# Side-chain preferences at the interface of a minibinder with RimI

A loop tyrosine marked the place on the target where a helix and the C-terminal tail of a 68-residue minibinder came together. The target was the ribosomal protein S18 acetylase RimI from Actinoplanes. Nothing was measured experimentally: all structures and binding effects were computational predictions.

Target sequence: MYDLCSQVAADGPYRSRVIELLDGSDPELLATVTDLVNLVYRESERGLWQDGATRTSLAEVTTLARAGELAADLRDGRLAGVVRVQRMPDRVGEFGMLAADPARRGEGIGGGLIRWAEEHCRGRGDRTMRLELLVPRGWRLESKELLHAWYSRLGYRIERIGHLEEQYPQLAPLLAGPAEYRVYTRTL

Starting binder sequence: MIEFFTEEEIAAMTDYELARSAKEMRDALFSPRSGLSEAERARTKKQLAQINAQLIRNGGTGGMTNFP

Co-folded model of the target and the binder:
Amino acid sequence: MYDLCSQVAADGPYRSRVIELLDGSDPELLATVTDLVNLVYRESERGLWQDGATRTSLAEVTTLARAGELAADLRDGRLAGVVRVQRMPDRVGEFGMLAADPARRGEGIGGGLIRWAEEHCRGRGDRTMRLELLVPRGWRLESKELLHAWYSRLGYRIERIGHLEEQYPQLAPLLAGPAEYRVYTRTL
Amino acid sequence: MIEFFTEEEIAAMTDYELARSAKEMRDALFSPRSGLSEAERARTKKQLAQINAQLIRNGGTGGMTNFP
Repeated sequence: MYDLCSQVAADGPYRSRVIELLDGSDPELLATVTDLVNLVYRESERGLWQDGATRTSLAEVTTLARAGELAADLRDGRLAGVVRVQRMPDRVGEFGMLAADPARRGEGIGGGLIRWAEEHCRGRGDRTMRLELLVPRGWRLESKELLHAWYSRLGYRIERIGHLEEQYPQLAPLLAGPAEYRVYTRTL
Repeated sequence: MIEFFTEEEIAAMTDYELARSAKEMRDALFSPRSGLSEAERARTKKQLAQINAQLIRNGGTGGMTNFP
């Protein structure tokens, strides 16, 4: 009646997640990535941008995937999260465009993506991991405070702070108000 | 090593290439460890302005690759 060996031998529903680089060959997945990034960033950056600004586009996501810069957490073929990873000079890796499915809060998707990104960069010889965080000046955005606390717990420290308007002038017209960006680093 | 471009090269670069070059130039200018000479710094500042101007002309708002 009950077959314990059959349960142990059937490995199906307990598959671990797979985090892997996207190659840009699946346009439906790339569209899903684009929508997830825009959803997450619109919510986390509420009040920072003028109405109508988007974080990314399908064309950009496709370009990044084909450049080998996007990794996705896929669970049973469904997108759970994404991170951009790029290589900078002097053995510096950088991650950004981090987005996790908000319907899956508490599953550790964001942390898993960061750990994957750090291991990926370490494996190719990087000695430093970097991220940039956009923070409004003159008011508090809770999402950014939470991200600061989280990155600090992961061992990231602020290396420098810049004014967004001066260093990203193409973004300045889109801002709803003044902003700074922070460069965080961690030794790998 | 910073790679410099002609105006014609900048006009032909994709947004991805422009954003990448701009990021490297910003890192060189604002990192305490860059080691740039004054002449190299001045040249880098000038070219970063040219690249940012090109990103603006391209409409540099559609999900920017150099967005933090």

That tyrosine, Y168, touched R26 in the binder's second helix and N66 and P68 in its tail. The same helix crossed charged target strands bearing E94, R130, E132 and R160, while the third helix met target Q170. Each trial made substitutions in the best design so far, called the template.

## The second helix and its flanks

In the first trial, the predicted effect of K23L/L55R on affinity was severely detrimental. Binder K23, in the second helix, had formed salt bridges with target E94 and E132 and rested against M88, whereas binder L55 had no steady partner. The variant could not be placed reliably. Loss of the lysine's charge was a plausible cause, although the pair did not isolate it.

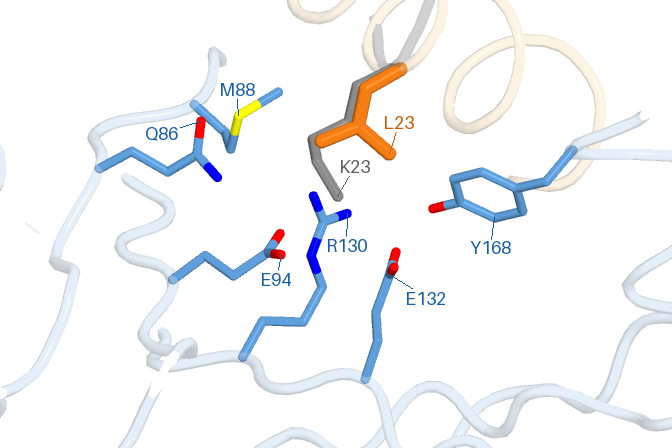
K23L is overlaid on the template's pose, with the old side chain gray, the new one orange, and target residues including M88, E94 and E132 blue. The close-ups each come from a single predicted structure, whose polar contacts are dashed; the text goes by what most predictions agree on, which may be fewer bonds.

With Y16I, the complex was predicted to form about as readily. Binder Y16, early in the second helix, had lain against target T63, L64, A67 and E69 and hydrogen-bonded to E69. Isoleucine kept only T63 and L64, suggesting that hydrophobic cover of these two was sufficient.

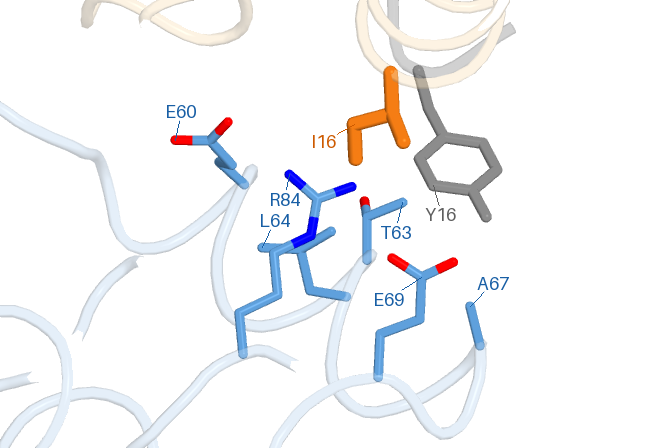
Y16I is shown beside target T63, L64, A67 and E69.

Introducing S31T lowered predicted binding. Binder S31, in the loop after the second helix, had only grazed target E159, yet the threonine variant had no dependable pose. So slight a contact did not explain the loss.

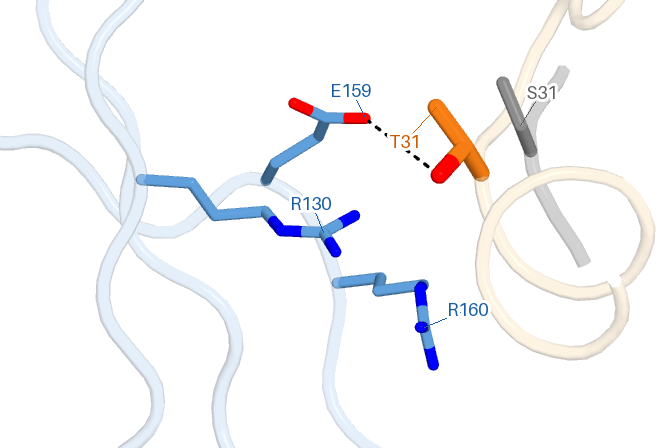
S31T is shown near target R130, E159 and R160.

K23M rendered the modelled binder far less sticky toward the target, and its placement became uncertain. Methionine approximates lysine's length but cannot form salt bridges with target E94 and E132. Because this substitution stood alone, it pointed to the positive charge as the important property.

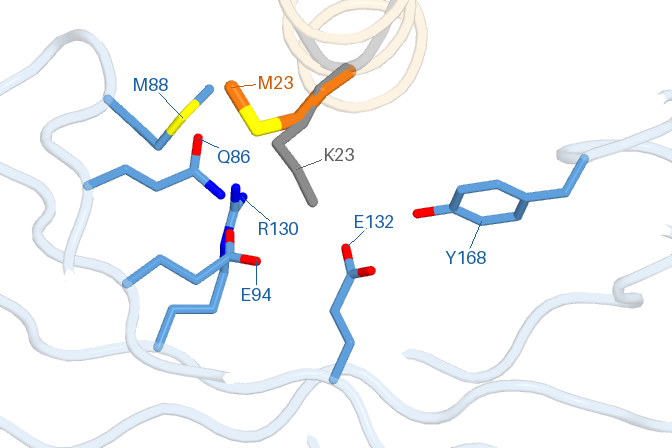
K23M is overlaid on the template's pose among target M88, E94 and E132.

Judged against the template, K23V/M64N conferred greatly diminished predicted binding. Valine removed the charge that had paired with the target glutamates. Asparagine replaced a tail methionine that had touched target L171 and hydrogen-bonded through its backbone to target R55. No reliable pose emerged, and since losing K23 could have sufficed, the cost of M64N remained unknown.

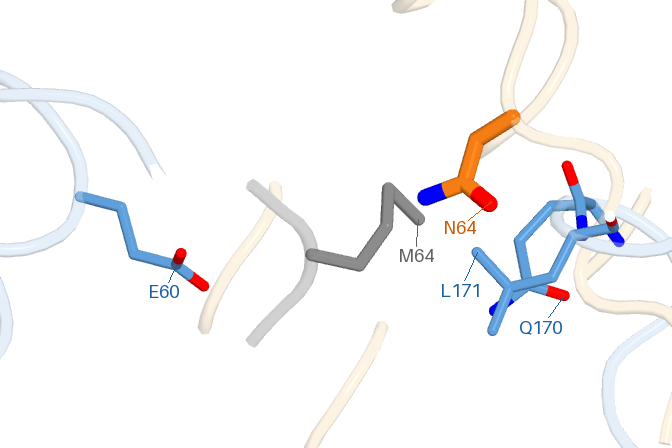
M64N is overlaid on the template's pose near target E60, Q170 and L171.

The computed effect of Y16S/G63A on affinity was strongly detrimental. Serine offered little to cover target T63 and L64, as tyrosine and isoleucine had done. Alanine may have restricted the tail backbone where binder G63 had brushed target T54. The variant had no trustworthy pose, and the two effects could not be separated.

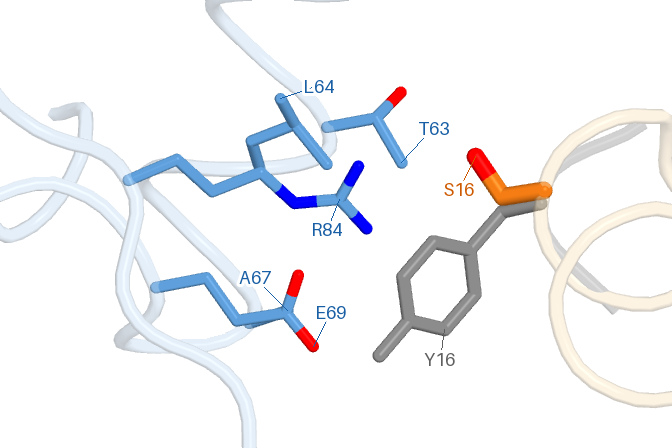
Y16S is overlaid on the template's pose beside target T63, L64 and E69.

## The tail and the charged strands

Once the binder carried E24I/N66M, its complex was predicted to form more readily, and this variant became the template. Binder I24 lay against target P89, as the glutamate had. In the tail, M66 retained the packing against target Y168 but lost a backbone hydrogen bond to it. Nonpolar side chains may have suited both rings better, but neither substitution could be credited alone.

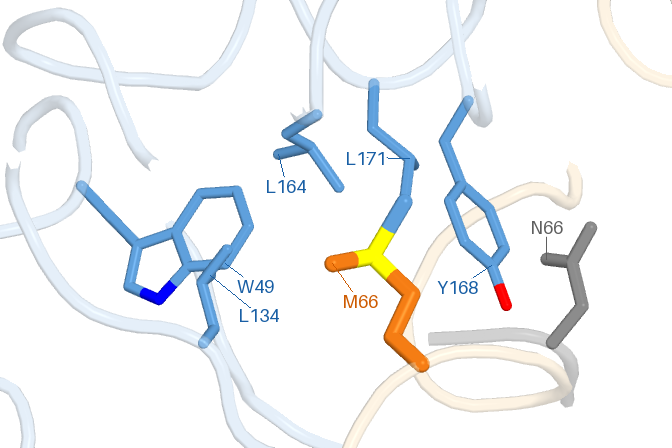
N66M is shown near target W49, Y168 and L171, with the earlier binder laid onto the variant's pose.

Introducing M64L left predicted binding essentially intact. In this template, binder M64 leaned only on target E60, and leucine scarcely reached E60 and Q170. Exchanging similar hydrophobic residues apparently mattered little, and methionine was retained.

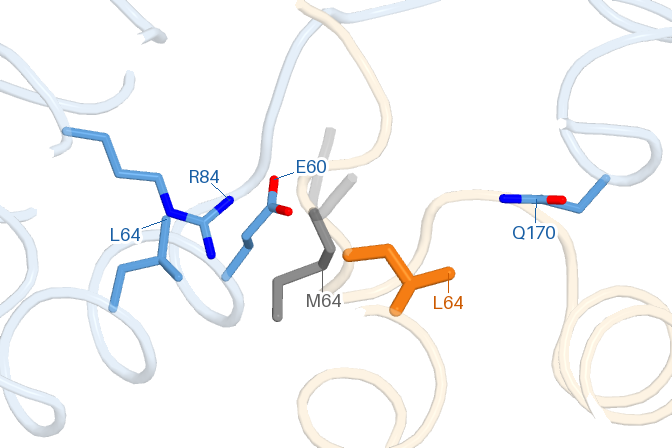
Binder M64L is shown near target E60, R84 and Q170.

P68A made the binder stickier in the prediction and was carried forward. The terminal proline had touched target E132 and made backbone hydrogen bonds with Y41 and M97. Alanine bonded through its backbone to target Y41, Y151 and the backbone of E132, and settled against F95, L131 and Y151. Binder M64 also regained its bond to target R55. Removing the proline ring frees a backbone NH, which probably helped the terminus pair with the target strand.

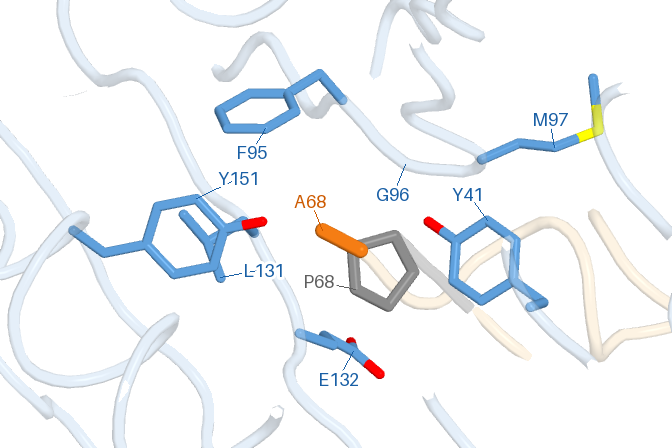
P68A is shown among target Y41, F95, L131, E132 and Y151.

Relative to this template, D27Q conferred weaker predicted binding. Binder D27, in the second helix, had formed salt bridges with target R130 and R160, despite lying near E94 and E132. Glutamine offered a hydrogen bond to R130 and packing against M88, while binder M66 lost contact with target Y168. In this setting, the salt bridges seemed to outweigh repulsion from the glutamates.

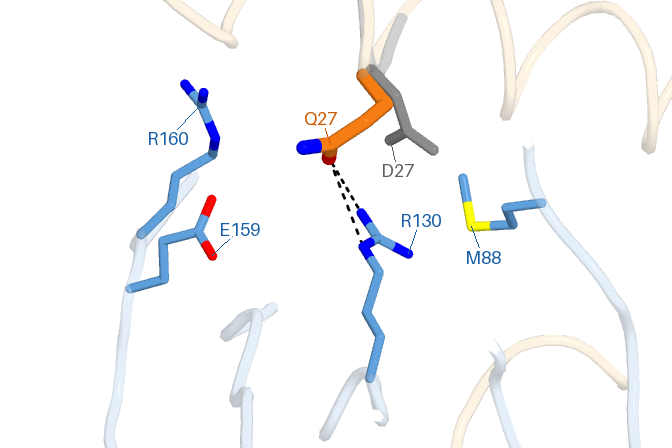
D27Q is shown with target M88, R130, E159 and R160.

The expected effect of N52L/M66D on affinity was beneficial, and both substitutions entered the template. Binder L52, in the third helix, touched target P169 just as asparagine had. Binder D66 exchanged packing against target Y168 for a salt bridge with R84 and hydrogen bonds to Q86 and Y168, though it approached the acidic E94 and E132. Binder R26 also gained a hydrogen bond to target Y168. This polar network offered a plausible explanation, but a contribution from leucine was not excluded.

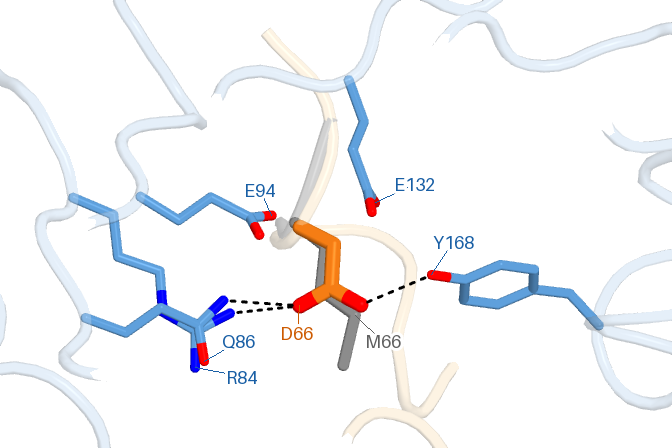
M66D is shown among target R84, Q86, E94, E132 and Y168.

After L52N/M64L, the complex was expected to form about as readily, and the template was kept. The restored asparagine still met target P169. Leucine reproduced methionine's packing against target W49, R55 and L171, along with its backbone bond to R55. This suggested that D66 had mattered more than L52 in the preceding trial, although the accompanying M64L left some doubt.

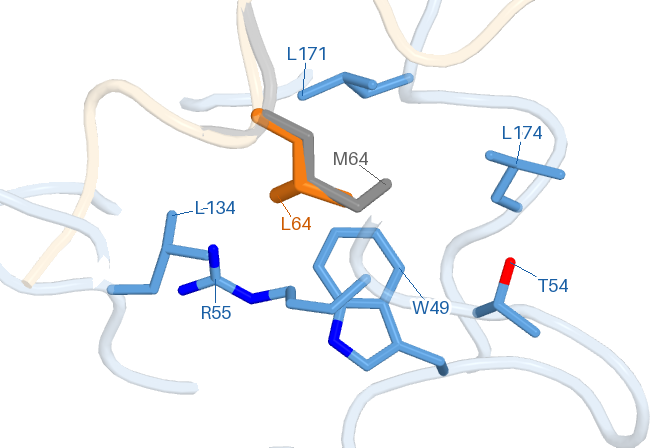
Binder M64L is shown against target W49, R55 and L171.

Introducing D27Q/M64I left computed binding about the same, and neither substitution was adopted. Isoleucine preserved methionine's contacts. Glutamine replaced the salt bridges with hydrogen bonds to target R130, E159 and R160, while binder K23 lost its bridge to target E132 and bonded to Q86. Glutamine's wider hydrogen bonding here may explain why its earlier penalty did not recur.

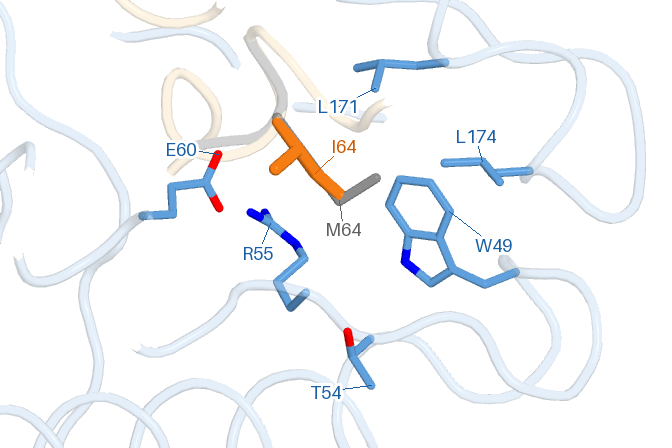
M64I is shown against target W49, R55, L171 and L174.

T65W/F67K rendered the modelled binder far less sticky. Binder F67 had nestled among target E132, L134, L164, Y168 and Y181, with its backbone paired to M97. Lysine gave up that pairing and most of the packing, gaining a salt bridge to target E45 but lying near the like-charged R55. Tryptophan lost the hydrogen bonds that binder T65 had made with target R84. Either the vacated, largely hydrophobic pocket or the lost bonds could have been costly.

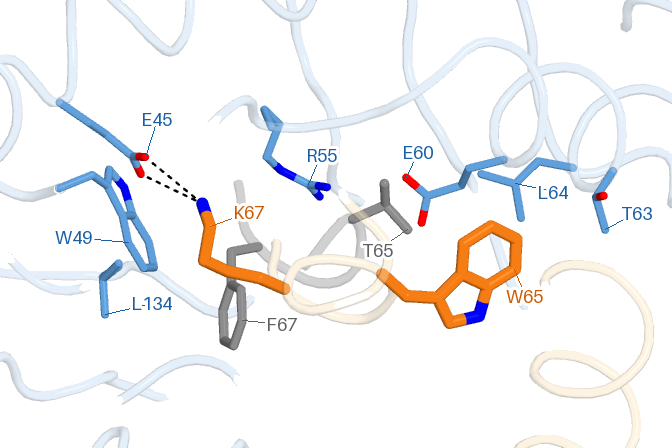
T65W and F67K are shown with target E45, W49, R55, E60 and L134.

## The rim of the interface

Compared with the template, R20F/T61N conferred diminished predicted binding. Binder R20, in the second helix, had hydrogen-bonded to the backbone of target R87, whereas phenylalanine, lacking a side-chain donor, merely skimmed that strand. In the tail, N61 traded threonine's packing against target L174 for bonds to the backbone of T54 and R55. Binder D66 also lost its bond to target Q86. The new bonds apparently did not repay these losses.

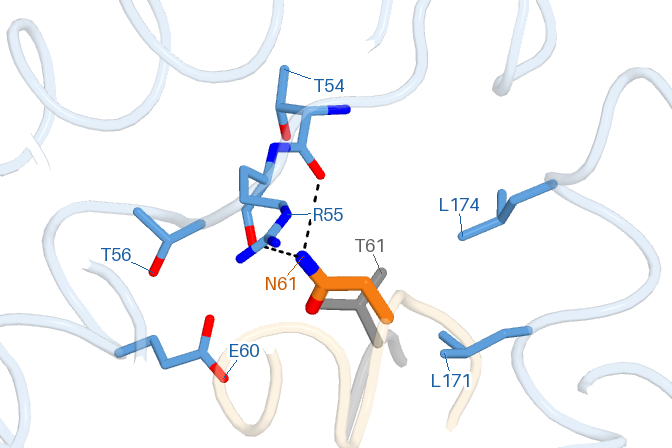
T61N is shown near target T54, R55 and L174.

The predicted effect of I24Y/L52I on affinity was detrimental. Tyrosine reached target M88 as well as P89 and bonded to the backbone of R87, while binder R20 lost its own bond there. Binder I52 still touched target P169, but neighbouring binder I56 no longer did. Each substitution may have disturbed a neighbour, and their shares were unresolved.

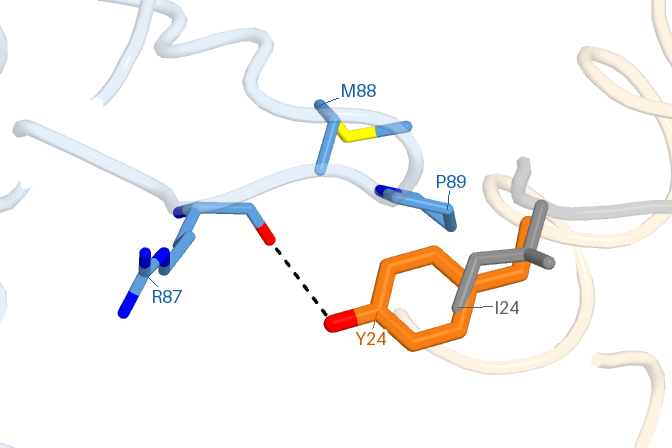
I24Y is shown beside target R87, M88 and P89.

With I24W, the complex was computed to form about as readily, and isoleucine was retained. Tryptophan covered target M88 and P89, perhaps offsetting the loss of bonds from binder R20 to target R87 and from binder D27 to target R160. Neither bulk at position 24 nor loss of the R20 bond was therefore necessarily harmful.

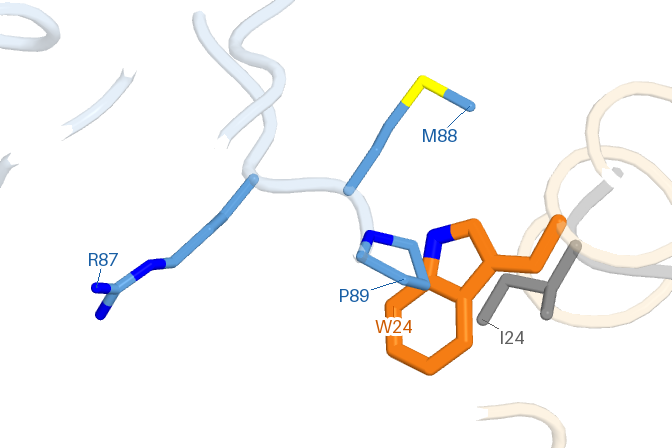
I24W is shown beside target R87, M88 and P89.

## The interface as a whole

The best design was the template established by N52L/M66D. It differed from the start by E24I/N52L/N66D/P68A, ranked far above it in predicted binding, and had a confidently modelled interface.

Final binder sequence: MIEFFTEEEIAAMTDYELARSAKIMRDALFSPRSGLSEAERARTKKQLAQILAQLIRNGGTGGMTDFA

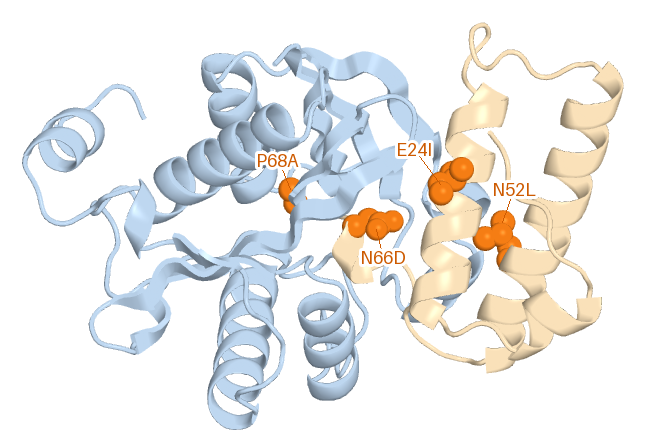
The final complex is shown with the target pale blue, the binder pale orange, and side chains that differ from the start as orange spheres.

On the binder's second helix, the predictions most clearly favored lysine at position 23, facing target E94 and E132. Aspartate at 27 was the safer partner for target R130 and R160, although glutamine was tolerated in one setting. Binder position 16 accepted tyrosine or isoleucine, and position 24 isoleucine or tryptophan.

In the tail, they favored methionine, leucine or isoleucine at 64, threonine at 65 and aspartate at 66 facing target R84, phenylalanine in the pocket at 67, and alanine rather than proline at 68. The preferences at 24 and 65 to 67 rested largely on paired substitutions. The predictions argued against nonpolar residues at 23, threonine at 31, and the pairs Y16S/G63A, T65W/F67K, R20F/T61N and I24Y/L52I. Overall, they favored a helix whose charges complemented the target's strands, together with a tail that combined hydrophobic packing with a backbone free to hydrogen-bond.